Researcher: How does an antibody grip a surface of beta strands where charged side chains lie among small and nonpolar ones? That is the problem posed by this site on the curli assembly protein CsgC from Cupriavidus.

The target sequence is: MQADINLQAWLESHAGNGMTTIVAYVSAARETDLQYDIRLRNSGQGSSSAVAQSGMVHVGQNQPSQVSTMTVTPVRGGKCEVGLTLREGNAVVGQYTLDCSAK

The starting Fv is: VH: QVQLVQSGAEVKKPGSSVKVSCKASGYTFTDYYISWVRQAPGQGLEYLGIIFPEYGSANYNEKFKGRVTITADKSTSTAYMELSSLRSEDTAVYYCARKPQSYTDLEGMDFVWGQGTMVTVSS VL: DVVMTQSPLSLPVTLGQPASISCRSSQSNPWILEFAFYYWFQQRPGQSPRRLIYEVSHRASGVPDRFSGSGSGTDFTLKISRVEAEDVGVYYCMQDFTFSLTFGQGTKLEIK

Modelled complex:
Amino acid sequence: MQADINLQAWLESHAGNGMTTIVAYVSAARETDLQYDIRLRNSGQGSSSAVAQSGMVHVGQNQPSQVSTMTVTPVRGGKCEVGLTLREGNAVVGQYTLDCSAK
Amino acid sequence: QVQLVQSGAEVKKPGSSVKVSCKASGYTFTDYYISWVRQAPGQGLEYLGIIFPEYGSANYNEKFKGRVTITADKSTSTAYMELSSLRSEDTAVYYCARKPQSYTDLEGMDFVWGQGTMVTVSS
Amino acid sequence: DVVMTQSPLSLPVTLGQPASISCRSSQSNPWILEFAFYYWFQQRPGQSPRRLIYEVSHRASGVPDRFSGSGSGTDFTLKISRVEAEDVGVYYCMQDFTFSLTFGQGTKLEIK
Repeated sequence: MQADINLQAWLESHAGNGMTTIVAYVSAARETDLQYDIRLRNSGQGSSSAVAQSGMVHVGQNQPSQVSTMTVTPVRGGKCEVGLTLREGNAVVGQYTLDCSAK
Repeated sequence: QVQLVQSGAEVKKPGSSVKVSCKASGYTFTDYYISWVRQAPGQGLEYLGIIFPEYGSANYNEKFKGRVTITADKSTSTAYMELSSLRSEDTAVYYCARKPQSYTDLEGMDFVWGQGTMVTVSS
Repeated sequence: DVVMTQSPLSLPVTLGQPASISCRSSQSNPWILEFAFYYWFQQRPGQSPRRLIYEVSHRASGVPDRFSGSGSGTDFTLKISRVEAEDVGVYYCMQDFTFSLTFGQGTKLEIK
């Protein structure tokens, strides 16, 4: 039996020069390698855009690890969401919907 | 130019295995997933599996679990798909395709398809 | 498991007339529906598939503007405003989610 992975995921955003950089982070209670698929959907005012990235991330025990960095042009009054899927081997160990909307 | 070149046609007996190669050029091989899809004569497209060459990690369509092995050789920029315990219904054209890495409103990277490899399974 | 169902499977069309192909996903999970990507591919006789439409409605480079895609949720449509002889072939929709690709059965477009 595997130890409880106790995953957490969150976003940090940084605005500058008309763009928003969104950085996704994960942490786990034990050291692990995770396969990730991250998708961002940004919509509003009759327009929409999407970003998708996939890869591997090494997560140290209780260490915040950067998964992905995404740059978008924010849409004021629009909806921005990130979907993050994490796998350890063939098992899905995390699925998250995270808000990246401007306020 | 991004290009995927596959190995040539094969004729196999039931119960044997086939290994199809897919040599990539014109891009950084380790940065992109390679997927495998097949098409039986007169039939539609069917997904087999996918690999990320940098780590050699592969995921498979559960229908083919246990019979398909997908690998990559970083030194030759070549992906491989091996199908074992062949049956006559495995007769198909087998394609490799490079999966897009990013989707944006601007023209992003595309699926790029290999030319296909005909595999015929007959007694 | 997810099934992508196309209609019609055979589509005879008179040159210069419009054509419409529907695709429906069996996916009911709202999270997956929001984050899956949807494509249309064209396969001309004897050729590898090529992309026509990515992310539901975006035309790929080099695709004529007579092709358009639309849809939301589980229902997607490919339209050809005026069918030309070069449009003969089989058209596939596809769902791309995570490490899983699911193709529709294909729609064979023919000139009658």

Modeller: Every structure and binding outcome here is computed, not measured. Numbering runs sequentially along each chain, with binder residues marked VH or VL. Each candidate is built on the best design so far, its parent.

Researcher: Aspartate in place of VH Asn59, with leucine in place of VH Tyr103, would impair recognition. True?

Modeller: True, predicted recognition is severely impaired. In the parent, VH Asn59 in CDR-H2 grazes target Arg87 and Asn90, while VH Tyr103 in CDR-H3 rests against target Ala52. The candidate yields no reliable complex, and neither mutation can be blamed alone.

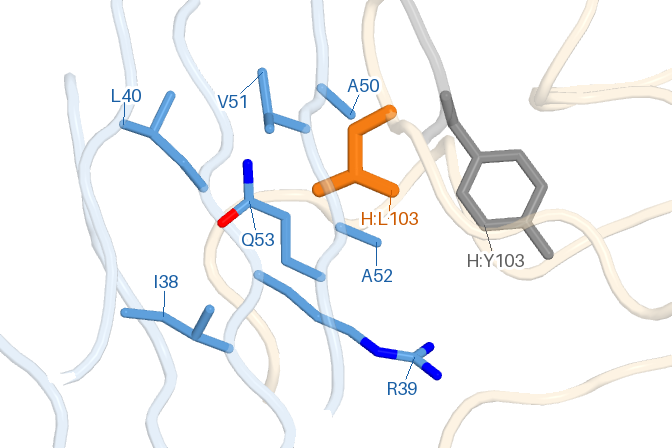
Leucine (orange) in place of VH Tyr103 (gray), overlaid on the parent's pose, with target residues including Val51, Ala52 and Gln53 in blue. The close-ups each come from a single predicted structure, whose polar contacts are dashed; the text goes by what most predictions agree on, which may be fewer bonds.

Researcher: Would glutamate in place of VL Phe97 be a step backward?

Modeller: No, a predicted step forward, and it is kept. This CDR-L3 ring only skims target Arg39, Thr85 and Gln95; glutamate skims just Arg39. An acid may suit that positive neighbour, though no salt bridge appears. Contacts also shift elsewhere: VH Tyr33 gains a hydrogen bond to target Ser54, while VL Trp31 loses one to target Thr97.

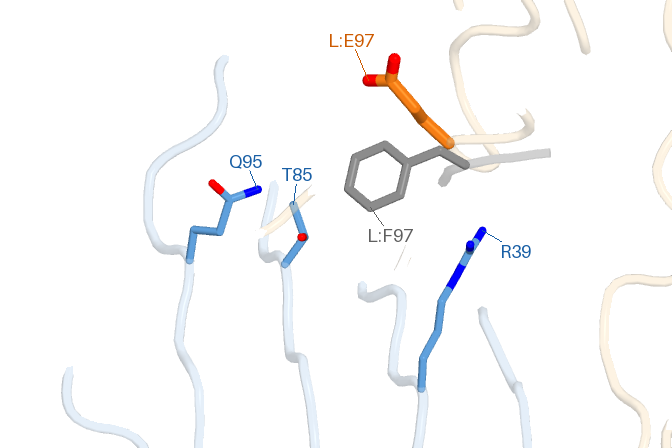
Glutamate in place of VL Phe97, with target Arg39, Thr85 and Gln95.

Researcher: With valine in place of VL Phe35, how does the binder compare with the parent?

Modeller: It is predicted to bind far worse. This CDR-L1 phenylalanine lies against target Arg39, Arg41, Glu81, Val82, Gly83 and Thr97, and its backbone hydrogen-bonds to both arginines. Valine is probably too short to cover that patch, and no dependable binding mode emerges.

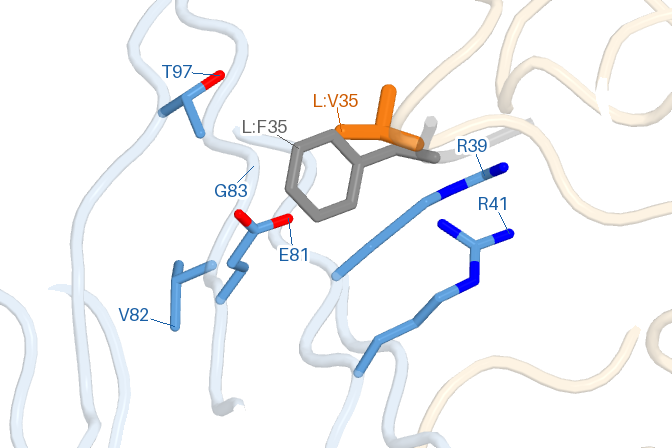
Valine in place of VL Phe35, with target Arg39, Arg41 and Glu81 to Gly83.

Researcher: Does glutamate in place of VL Phe37 make a stronger binder?

Modeller: No, a weaker one in the model. This CDR-L1 position trades packing against target Arg39, Arg41 and Ala52 for a salt bridge to Arg41, and VH contacts with target Gln53 and Ser54 are lost. The charge pair apparently cannot repay those losses.

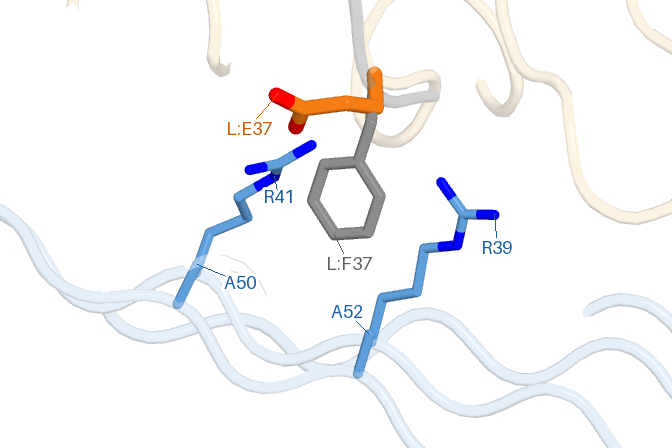
Glutamate in place of VL Phe37, with target Arg39, Arg41, Ala50 and Ala52.

Researcher: How would you describe the impact of glutamate in place of VL Phe99?

Modeller: Negative, the prediction suggests. The CDR-L3 ring leans on target Gln35 and Arg87, whereas glutamate forms a salt bridge with Arg87. CDR-H3 also loses contacts along target Ala52 to Ser54. Here too, covering an arginine seems worth more than pairing with its charge.

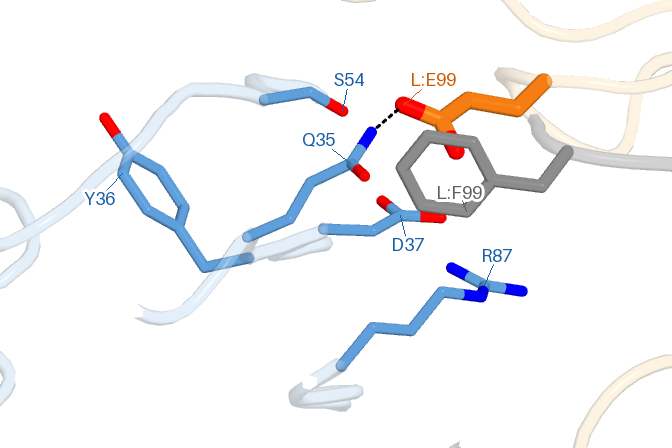
Glutamate in place of VL Phe99, with target Gln35, Ser54 and Arg87.

Researcher: Is it correct that the candidate with glutamine in place of VL Asp96 outperforms the parent?

Modeller: No, it is predicted to underperform badly. This CDR-L3 aspartate holds target Arg39 through a salt bridge and a backbone hydrogen bond. Glutamine is polar but uncharged, which may be why the candidate cannot be placed with confidence.

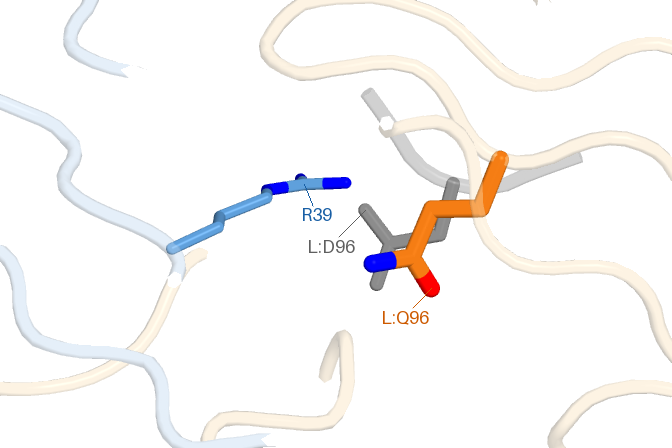
Glutamine in place of VL Asp96, with target Arg39.

Researcher: Leucine in place of both VH Tyr103 and VL Trp31 would impair recognition. True?

Modeller: True, modelled recognition falls sharply. VH Tyr103 touches target Ala52 and pairs with its backbone. VL Trp31, in CDR-L1, covers target Gly83, Leu84, Thr85 and Gln95 and hydrogen-bonds to the backbone of target Tyr96. Without both aromatics there is no trustworthy complex, but their separate shares are unknown.

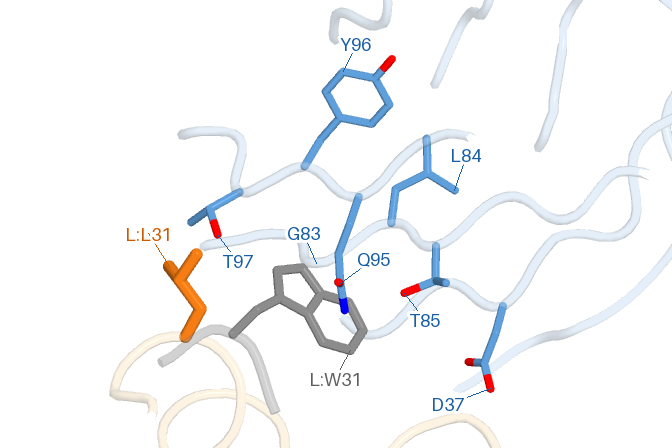
Leucine in place of VL Trp31, with target Gly83 to Thr85 and Gln95 to Thr97.

Researcher: Would leucine in place of VL Asp96 be a step backward?

Modeller: Yes, predicted binding worsens greatly, with no settled arrangement on the target. Leucine branches much as aspartate does, but offers target Arg39 no charge, so the missing salt bridge is again a plausible cause.

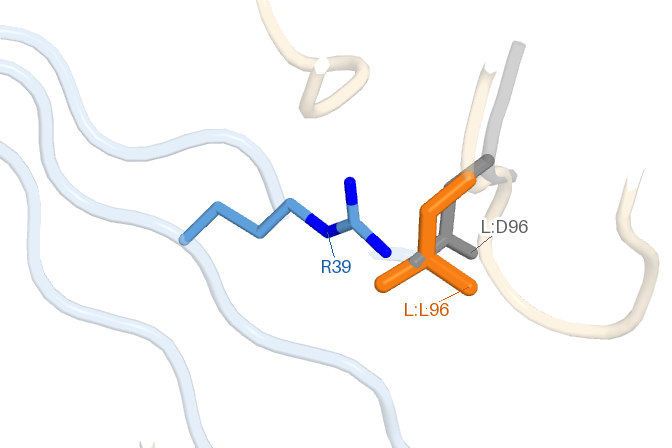
Leucine in place of VL Asp96, with target Arg39.

Researcher: With glutamine in place of VL Phe35, how does binding compare with the parent's?

Modeller: It is computed to be far worse, and the binder's placement is uncertain. Glutamine reaches further than valine, yet neither substitutes for the ring. The patch around target Arg39 and Gly83 seems to need a broad, flat, nonpolar face.

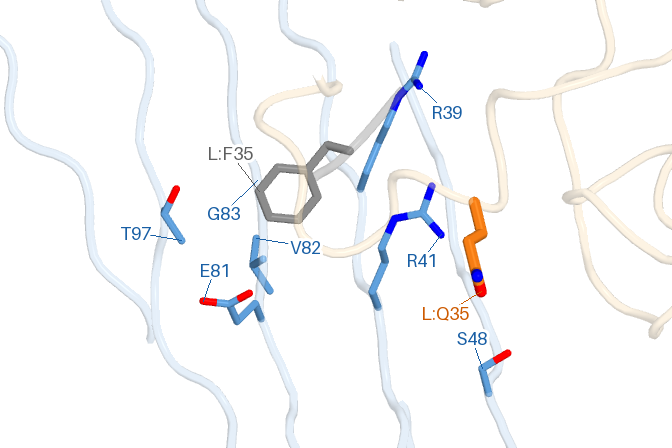
Glutamine in place of VL Phe35, overlaid on the parent's pose, with target Arg39, Arg41 and Gly83.

Researcher: Is the candidate with phenylalanine in place of VL Trp31 a stronger binder?

Modeller: Yes, stronger by prediction, and it becomes the parent. The smaller ring still covers target Gly83, Leu84 and Gln95, and packs against Tyr96 instead of Thr85. The hydrogen bond to target Tyr96 goes, as does one from VL Asn29 to target Gln95, so fit may matter more here than hydrogen bonding.

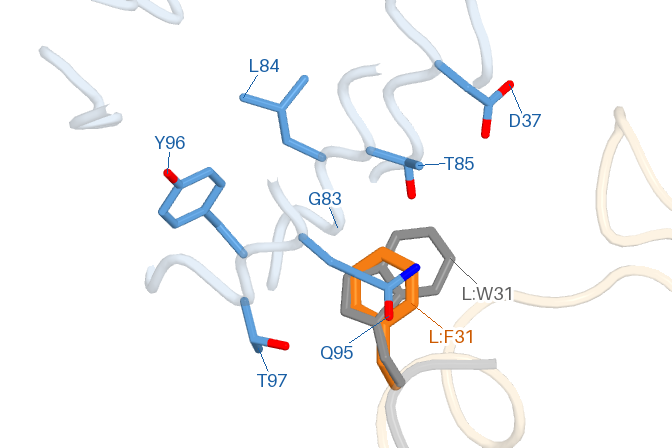
Phenylalanine in place of VL Trp31, with target Gly83, Leu84, Gln95 and Tyr96.

Researcher: What is the impact of methionine in place of VH Phe52?

Modeller: Positive, according to the model, and it is carried forward. The CDR-H2 ring rests only on target Gly55, while methionine also reaches Gln35 and Met56, perhaps because its flexible chain follows the surface better. VH Asn59 gains a hydrogen bond to target Gln35 too.

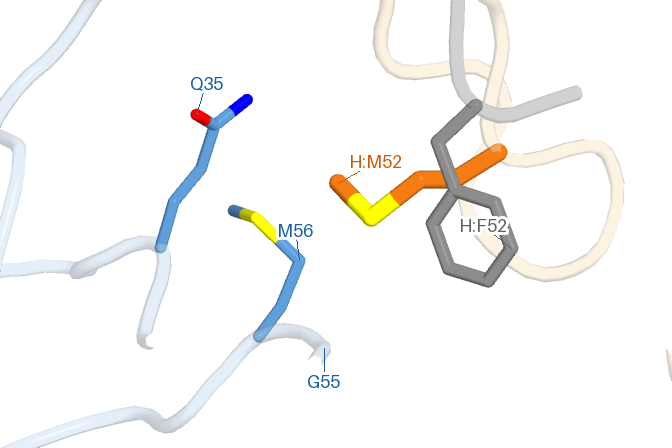
Methionine in place of VH Phe52, with target Gln35, Gly55 and Met56.

Researcher: Is it correct that the candidate with arginine in place of VH Tyr103 outperforms the parent?

Modeller: No, it is expected to underperform. Backbone pairing with target Ala52 survives, but the packing there disappears, along with the backbone bond between VH Gln101 and target Ser54. The ring may help seat CDR-H3 along this strand.

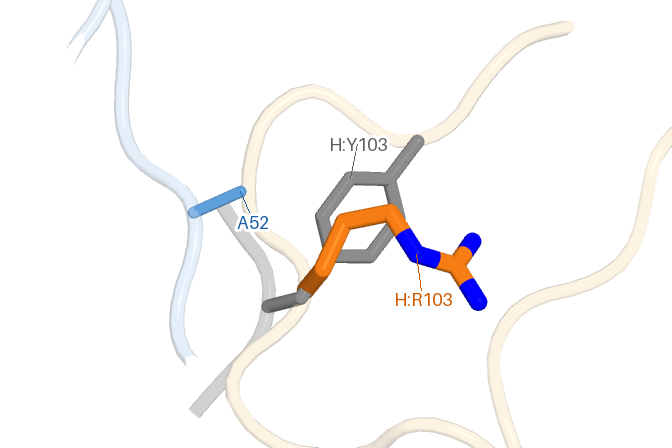
Arginine in place of VH Tyr103, with target Ala52.

Researcher: Putting phenylalanine back in place of VL Glu97 would impair recognition. True?

Modeller: True, and the predicted loss is large, leaving no credible complex. Glutamate only brushes target Asp37 and Arg39, and the starting design accommodates phenylalanine here, so the contacts do not explain the size of the drop.

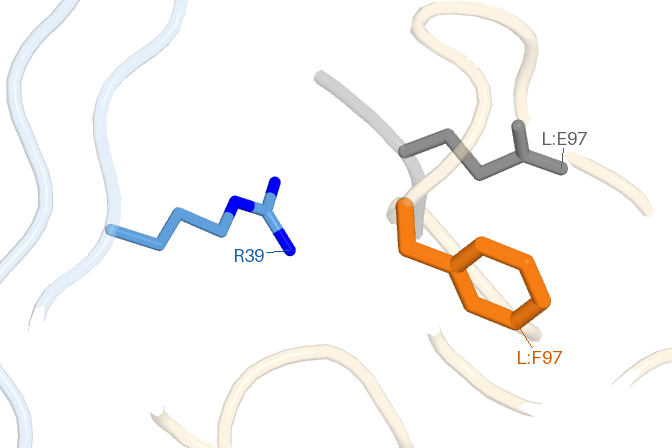
Phenylalanine in place of VL Glu97, overlaid on the parent's pose, with target Arg39.

Researcher: Would threonine in place of VH Tyr33, with serine in place of VL Thr98, be a step backward?

Modeller: No, a computed step forward, and both are kept. In CDR-H1, threonine gives up tyrosine's hydrogen bonds to target Ser54 and hardly reaches it. In CDR-L3, serine loses hydrogen bonds to target Asp37 and Arg39, but sits against Asp37 and Thr85 and bonds through its backbone to Arg87. Other VH residues gain contacts with target Ser54, Met56 and Asn90. Smaller side chains may let the binder settle differently, but neither mutation earns the credit alone.

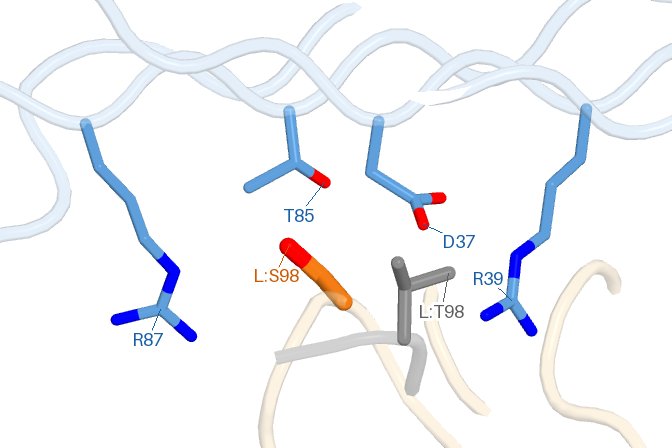
Serine in place of VL Thr98, with the parent overlaid on the new pose, beside target Asp37, Arg39, Thr85 and Arg87.

Researcher: With arginine in place of VL Asp96, how does the binder compare with the parent?

Modeller: It binds worse in the prediction. Arginine loses both links to target Arg39 and merely grazes Asp37. Target Arg39 turns to VL Glu55 and the backbone of VL Ala36, while target Arg41 loses contacts. That rearrangement might explain why the penalty is milder than with glutamine or leucine, though the parent differs too.

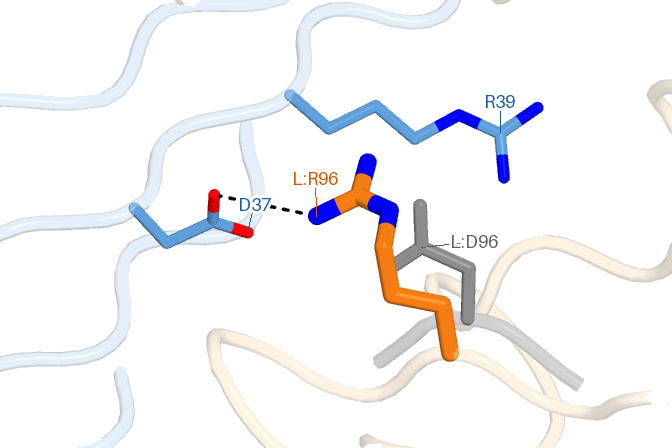
Arginine in place of VL Asp96, with target Asp37 and Arg39.

Researcher: Does methionine in place of VL Phe37 make a stronger binder?

Modeller: No, it is predicted to bind about as well, so the parent stays. The ring contacts target Arg39, Arg41, Ala50 and Ala52, and methionine keeps only Ala52. Since glutamate loses that contact and fares worse, nonpolar packing there may matter more than covering the arginines.

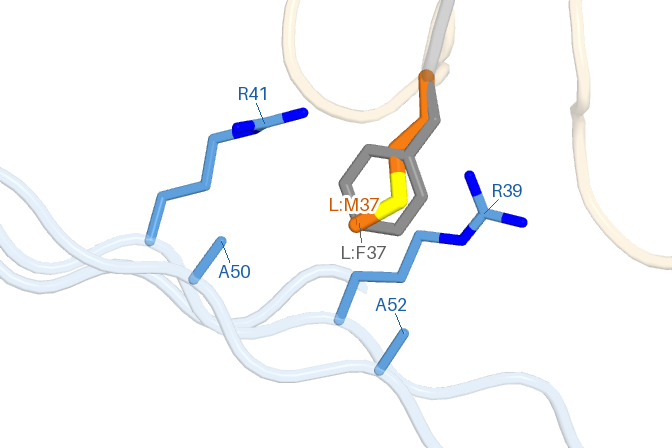
Methionine in place of VL Phe37, with target Arg39, Arg41, Ala50 and Ala52.

Researcher: Which design is best overall?

Modeller: The one carrying VH Thr33 and Met52 with VL Phe31, Glu97 and Ser98. Its interface is confidently modelled, and its predicted binding is far better than the starting design's.

Its sequence is: VH: QVQLVQSGAEVKKPGSSVKVSCKASGYTFTDYTISWVRQAPGQGLEYLGIIMPEYGSANYNEKFKGRVTITADKSTSTAYMELSSLRSEDTAVYYCARKPQSYTDLEGMDFVWGQGTMVTVSS VL: DVVMTQSPLSLPVTLGQPASISCRSSQSNPFILEFAFYYWFQQRPGQSPRRLIYEVSHRASGVPDRFSGSGSGTDFTLKISRVEAEDVGVYYCMQDESFSLTFGQGTKLEIK

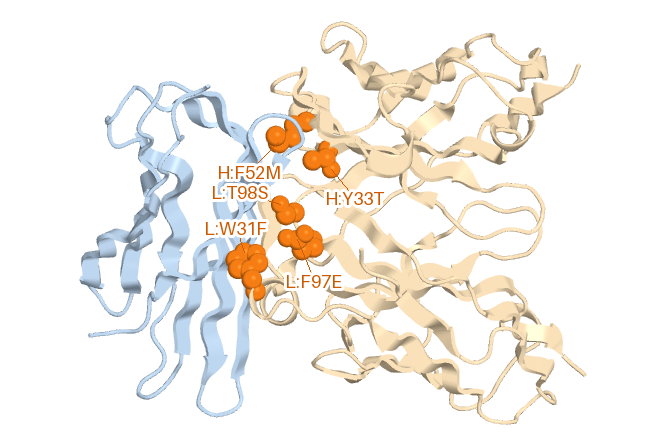
The final complex, with the target pale blue, the binder pale orange and side chains that differ from the start as orange spheres.

Researcher: What does this target want from a binder?

Modeller: The predictions favor surrounding target Arg39 with aspartate at VL 96, phenylalanine at VL 35, and glutamate rather than phenylalanine at VL 97. Further out, they favor phenylalanine at VL 31 and VL 99, tyrosine at VH 103 beside target Ala52, and flexible methionine at VH 52. VL 37 accepts either phenylalanine or methionine, while the small residues at VH 33 and VL 98 are supported only as a pair.

They argue against removing the negative charge at VL 96, giving up the rings at VL 35 or VH 103, and putting glutamate at VL 37 or VL 99, where a new salt bridge comes at the cost of packing.